Biochemist: What is the target, and where does the binder sit?

Structural biologist: It is the heme-degrading monooxygenase HmoA from Actinomycetes, possibly just one domain of it. The binder, a nanobody, covers a helical stretch and the neighboring strands. Nothing here has been made or assayed, so structures and outcomes alike are computed.

Biochemist: The target sequence is: MSARIVFLIRVPAERTDDFLTAYEKIRYEVAGGVPGHLKDQVCQSATDPEQWLITSEWANLDAFLAWEAGEEHRELVKPMRECITEARSLRFHIRQETSSPS

The starting nanobody, numbered sequentially rather than by an antibody scheme, is: QVKLEESGGGSVQAGGSLRLSCAASGHTFSIYAMGWFRQVPGKEREGVARIISSSGATWYADSVRDRFTISQDNAKNTVYLQMNSLKLEDTAIYYCTLEAWTEGGSWFAKEVWGQGTQVTVSS

How do they meet?

Structural biologist: The target's helical stretch runs from Leu65 to Arg81, followed by Ile84 in a loop and Thr85 to Ala87 in a strand. The binder's CDR1 and CDR2 lie against Leu65 and Glu68 to Glu71, while its CDR3 reaches Arg74, Lys78, Arg81 and Ala87.

Biochemist: Each step changes the best design so far, the parent. What does the swap p.Ala109Phe do?

Structural biologist: It is predicted to bind better, and becomes the parent. Ala109, in CDR3, has no lasting contact, whereas phenylalanine rests against the target's Arg81, plausibly because a flat ring suits arginine's long side chain. The gain comes even though the binder's Phe108 leaves Arg81 and its Trp107 leaves the target's Phe7 and Ala87.

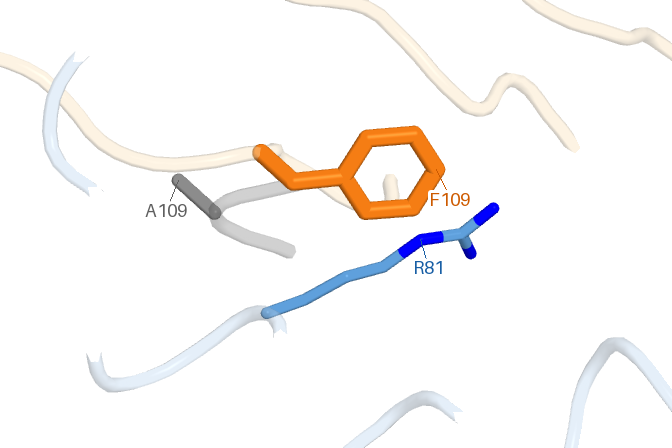
The swap p.Ala109Phe beside target Arg81, with the old side chain gray, the new one orange and target residues blue. Dashes in these pictures mark polar contacts in a single prediction; the text goes by what most predictions agree on, which may be fewer bonds.

Biochemist: What about p.Arg50Lys, p.Ser54Asp and p.Gly105Ile together?

Structural biologist: That scores far below the parent, with no reliable placement on the target. In the parent, CDR2's Arg50 hydrogen-bonds to the target backbone at Glu68, Ala69 and Gly70, a network lysine may be unable to reproduce. Ser54 only grazes the target's Arg91 and Gly105 has no stable contact, but the three swaps can't be separated.

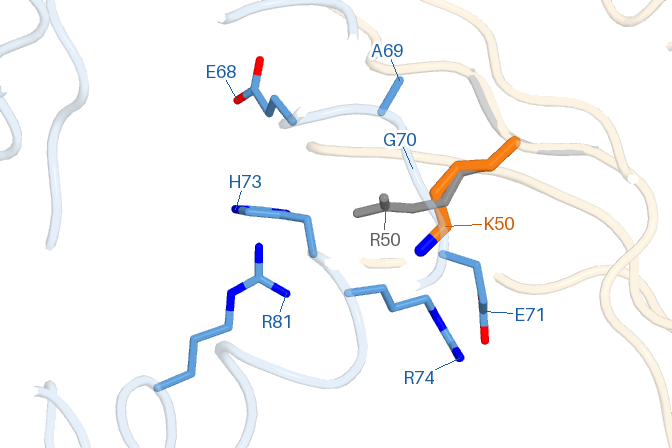
The swap p.Arg50Lys, overlaid on the parent's pose, near target Glu68 to Glu71 and Arg74.

Biochemist: And p.Ser54Glu with p.Ala57Pro and p.Phe109Leu?

Structural biologist: We expect a much weaker binder, and the model finds no dependable pose. The parent's Ala57 sits against target Leu65, and its Phe109 against Arg81. Proline could distort CDR2, leucine lacks the ring, and glutamate adds a charge; any might contribute.

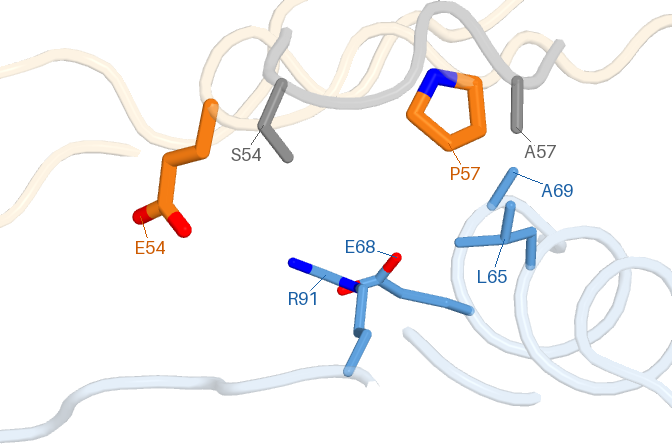
The swaps p.Ala57Pro and p.Ser54Glu near target Leu65, Glu68, Ala69 and Arg91.

Biochemist: How does p.Phe108Arg fare?

Structural biologist: It scores above the parent and is carried forward. Old and new side chains both merely brush the target's Ile84 and Thr85, so the contacts don't explain the gain.

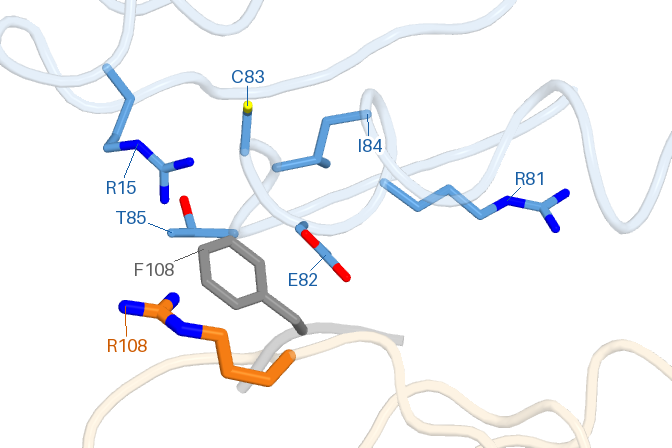
The swap p.Phe108Arg beside target Arg81 to Thr85.

Biochemist: What happens with p.Trp59Phe?

Structural biologist: Predicted binding is worse, so the parent stays. Either ring at this CDR2 position lies over the target's Ala69, Gly70 and Glu71. Glycine leaves the helix surface flat there, and tryptophan's broader ring probably covers it more fully.

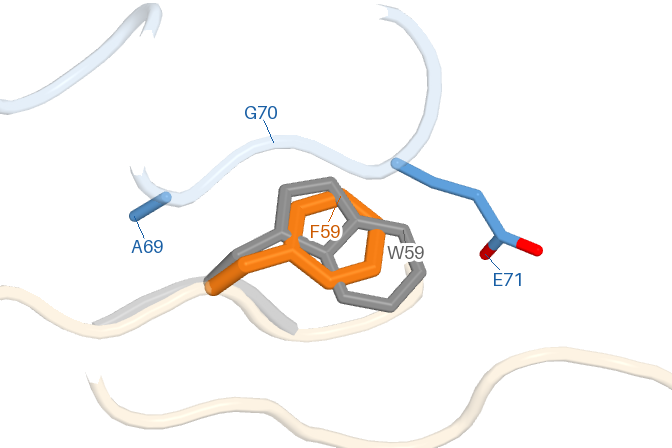
The swap p.Trp59Phe over target Ala69, Gly70 and Glu71.

Biochemist: And its neighbor, p.Thr58Ala?

Structural biologist: It scores about level with the parent and isn't adopted. Threonine and alanine alike only skim target Ala69, which suggests this side chain contributes little.

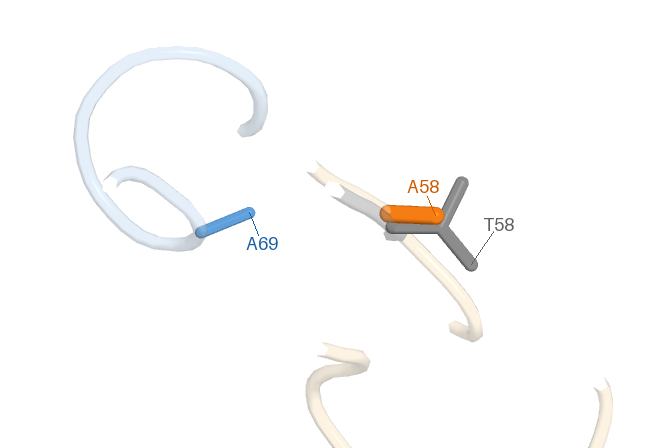
The swap p.Thr58Ala beside target Ala69.

Biochemist: What does p.Ser55Lys give?

Structural biologist: A far weaker binder is expected, and the swap is dropped. CDR2's Ser55 nestles against the target's Leu65, while lysine lies against Arg91 instead. Giving up that snug fit and bringing positive charges together could both be costly.

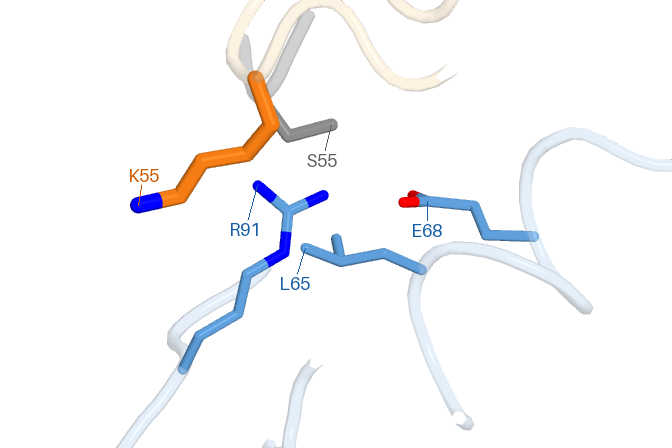
The swap p.Ser55Lys near target Leu65, Glu68 and Arg91.

Biochemist: How about p.Arg108Thr?

Structural biologist: It scores below the parent, so arginine stays. Arginine lightly touches the target's Ile84 and Thr85, and threonine only Thr85. That small difference explains little, and reach alone can't be the rule, since phenylalanine touches both as well.

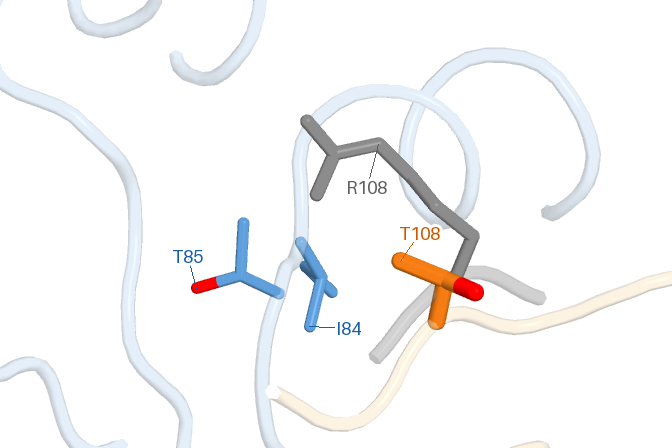
The swap p.Arg108Thr beside target Ile84 and Thr85.

Biochemist: What comes of combining p.Ala57Val, p.Thr58Ala and p.Trp107Ser?

Structural biologist: This step is predicted to bind better, and all three swaps enter the parent. Trp107 only grazes the target's Ile84 to Glu86, whereas Ser107 makes a backbone-to-backbone hydrogen bond with Thr85; perhaps the smaller residue lets CDR3 approach the strand. Val57 keeps the contact with target Leu65 using a larger nonpolar group, and Ala58 still skims Ala69. The binder's Ser54 loses a hydrogen bond to Arg91. Since p.Thr58Ala alone is neutral, the other two are likelier contributors, but neither is isolated.

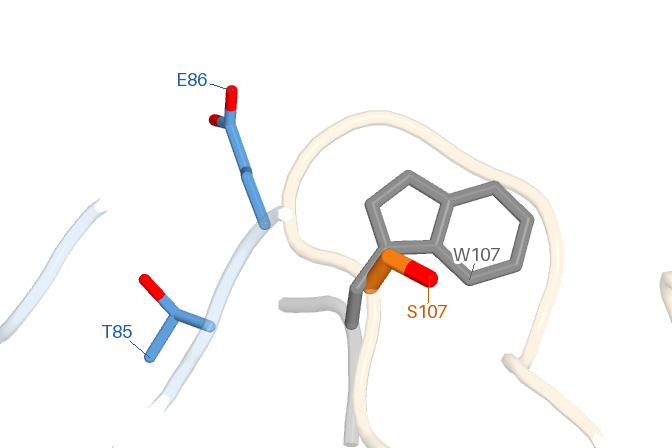
The swap p.Trp107Ser beside target Thr85 and Glu86.

Biochemist: And p.Gly105Asp, p.Phe109Ser and p.Glu111Ile, all in CDR3?

Structural biologist: They score far below the parent and are set aside. Ser109 gives up the contact with target Arg81. Glu111 forms salt bridges with the target's Arg74 and Lys78, while isoleucine only brushes Arg74. The binder's Phe37 also comes off Glu71, and its Glu99 no longer lies against Arg74. Position 105 has no lasting contact either way. The basic patch seems to lose too much cover at once.

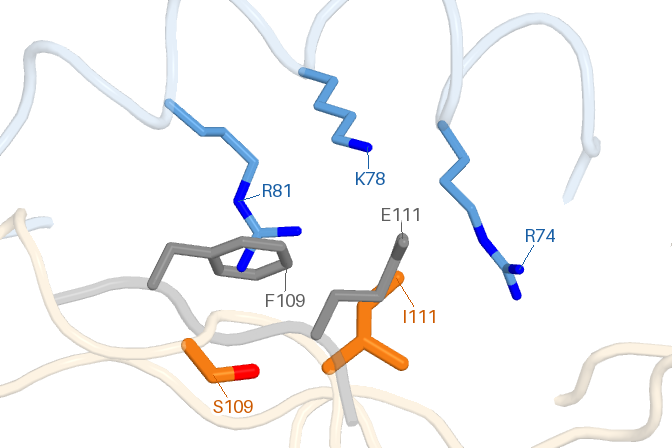
The swaps p.Glu111Ile and p.Phe109Ser near target Arg74, Lys78 and Arg81.

Biochemist: What about p.Glu111Tyr by itself?

Structural biologist: Predicted binding is essentially unchanged, and the parent keeps glutamate. Tyrosine trades the salt bridges for contact along the target's Arg74 and Lys78. The binder's Glu99 loses its salt bridge to Arg81, but its Arg50 is also no longer close to that like charge. Apparently an aromatic ring can stand in for the acid here.

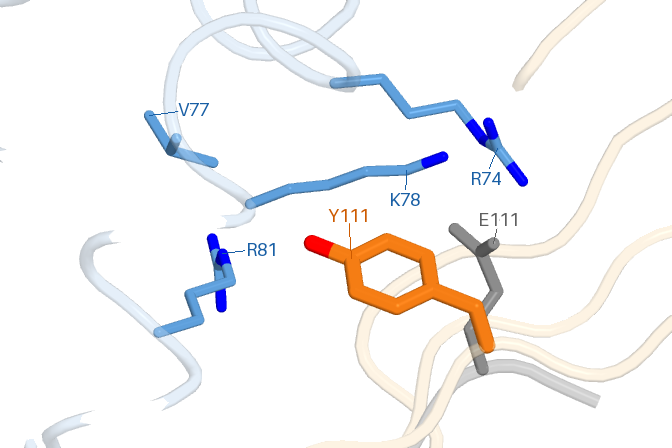
The swap p.Glu111Tyr among target Arg74, Val77, Lys78 and Arg81.

Biochemist: And a tyrosine in CDR2, p.Arg50Tyr?

Structural biologist: That is predicted to bind far worse, so arginine remains. Tyrosine still meets the target's Arg74 but loses the hydrogen bonds to the Glu68 to Gly70 backbone, and the binder's Glu99 no longer rests on Arg74. Those bonds seem to outweigh the drawback of placing arginine near the target's positive Arg74 and Arg81.

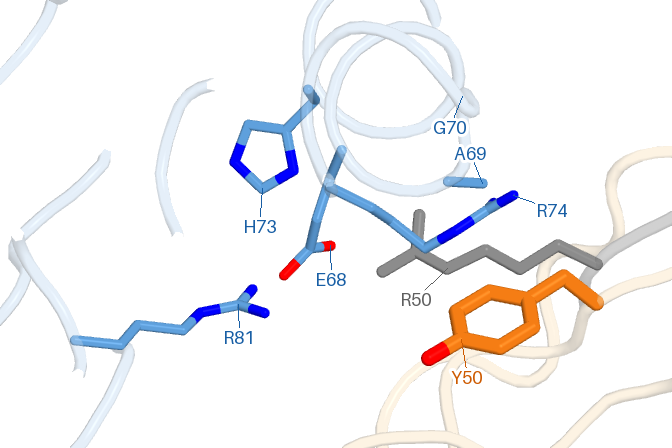
The swap p.Arg50Tyr near target Glu68 to Gly70, Arg74 and Arg81.

Biochemist: How do p.Tyr32Ala, p.Trp59Asp and p.Phe109Tyr do together?

Structural biologist: The trio scores far below the parent and isn't kept. CDR1's Tyr32 both hydrogen-bonds to and leans on the target's Glu68 and Arg81; alanine does neither. Asp59 keeps Ala69 and Gly70 but loses Glu71, and puts an acid on an acidic stretch. Tyr109 stays on Arg81 and adds a hydrogen bond, though its own effect is hidden by the other swaps.

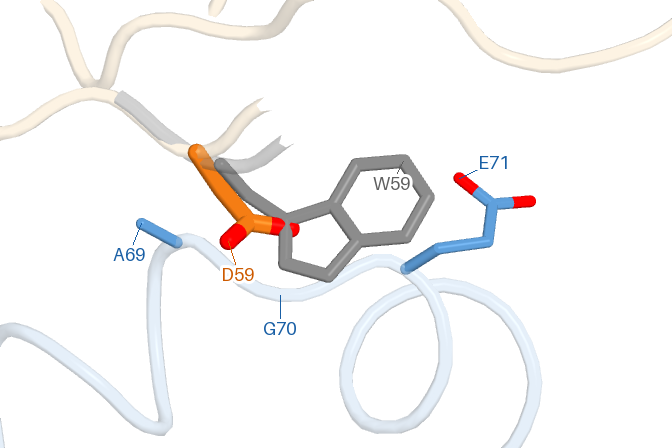
The swap p.Trp59Asp over target Ala69, Gly70 and Glu71.

Biochemist: And p.Arg50Tyr with p.Trp59Phe and p.Gly105Asp?

Structural biologist: A much weaker binder is expected, with no trustworthy pose. The first two swaps each score below their parents alone, and both alter the grip around the target's Ala69 and Gly70. Gly105 has no stable contact, and the aspartate's share is unknown.

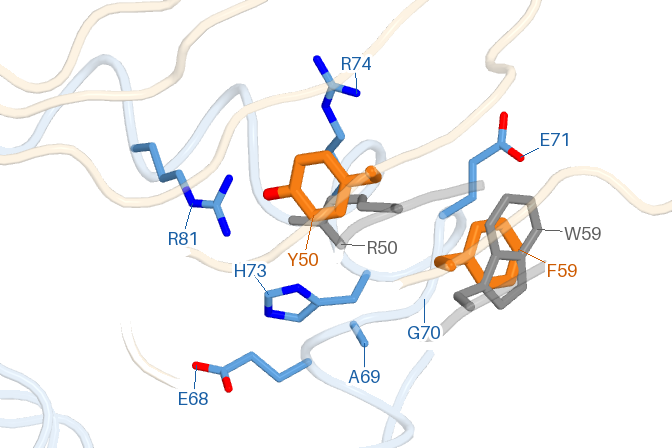
The swaps p.Arg50Tyr and p.Trp59Phe near target Glu68 to Glu71 and Arg74.

Biochemist: What does p.Tyr32Ser do?

Structural biologist: It is predicted to bind worse, and tyrosine stays. Serine loses both Glu68 and the hydrogen bond to Arg81, only just reaching that target arginine. It keeps a hydroxyl, but presumably on too short a side chain.

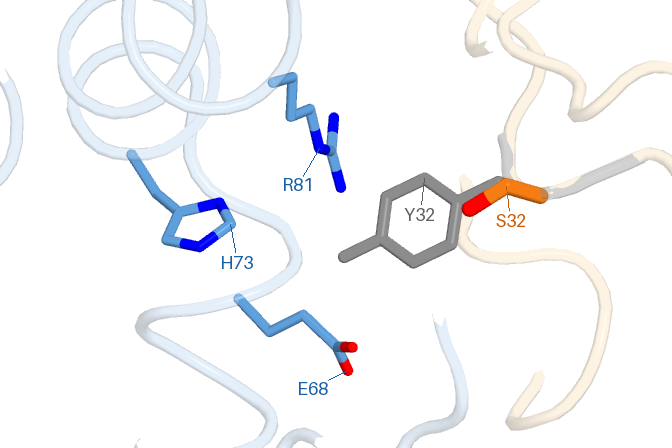
The swap p.Tyr32Ser near target Glu68, His73 and Arg81.

Biochemist: And p.Tyr32Asn?

Structural biologist: This scores below the parent too. Asparagine can donate and accept hydrogen bonds, yet it only grazes target Arg81 and misses Glu68. Spanning them appears to take tyrosine's length and ring.

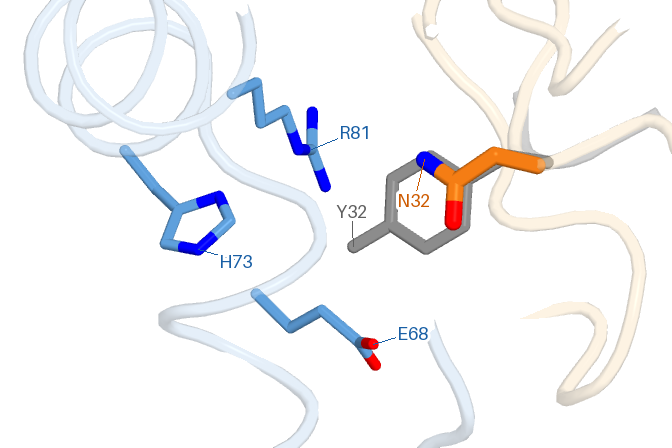
The swap p.Tyr32Asn near target Glu68, His73 and Arg81.

Biochemist: Which design is best overall?

Structural biologist: The one carrying p.Ala57Val, p.Thr58Ala, p.Trp107Ser, p.Phe108Arg and p.Ala109Phe. It scores far above the starting nanobody, and its interface is predicted with confidence.

Its sequence is: QVKLEESGGGSVQAGGSLRLSCAASGHTFSIYAMGWFRQVPGKEREGVARIISSSGVAWYADSVRDRFTISQDNAKNTVYLQMNSLKLEDTAIYYCTLEAWTEGGSSRFKEVWGQGTQVTVSS

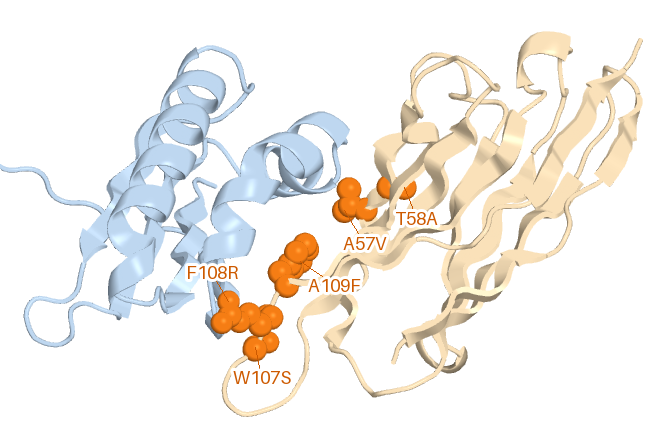
The final complex, with the target pale blue, the binder pale orange and side chains that differ from the start as orange spheres.

Biochemist: So what does this target want from a binder?

Structural biologist: Around the target's Glu68 to Glu71, the predictions favor arginine at binder position 50 to bond with the backbone, tryptophan at 59 for broad cover, and tyrosine at 32 to bridge Glu68 and Arg81. Target Leu65 suits compact neighbors, such as serine at 55 and valine at 57.

On the basic patch of Arg74, Lys78 and Arg81, they favor phenylalanine at 109 and either glutamate or tyrosine at 111, alongside Glu99's salt bridges and framework Phe37, neither of which is varied. By the target's strand, arginine is preferred at 108, where it ends up against Thr85, and serine at 107 accompanies a backbone hydrogen bond, though only as part of a combined step.

They disfavor replacing Arg50, shrinking Tyr32 or Trp59, putting lysine at 55 near the target's Arg91, and removing the ring at 109 together with the acid at 111.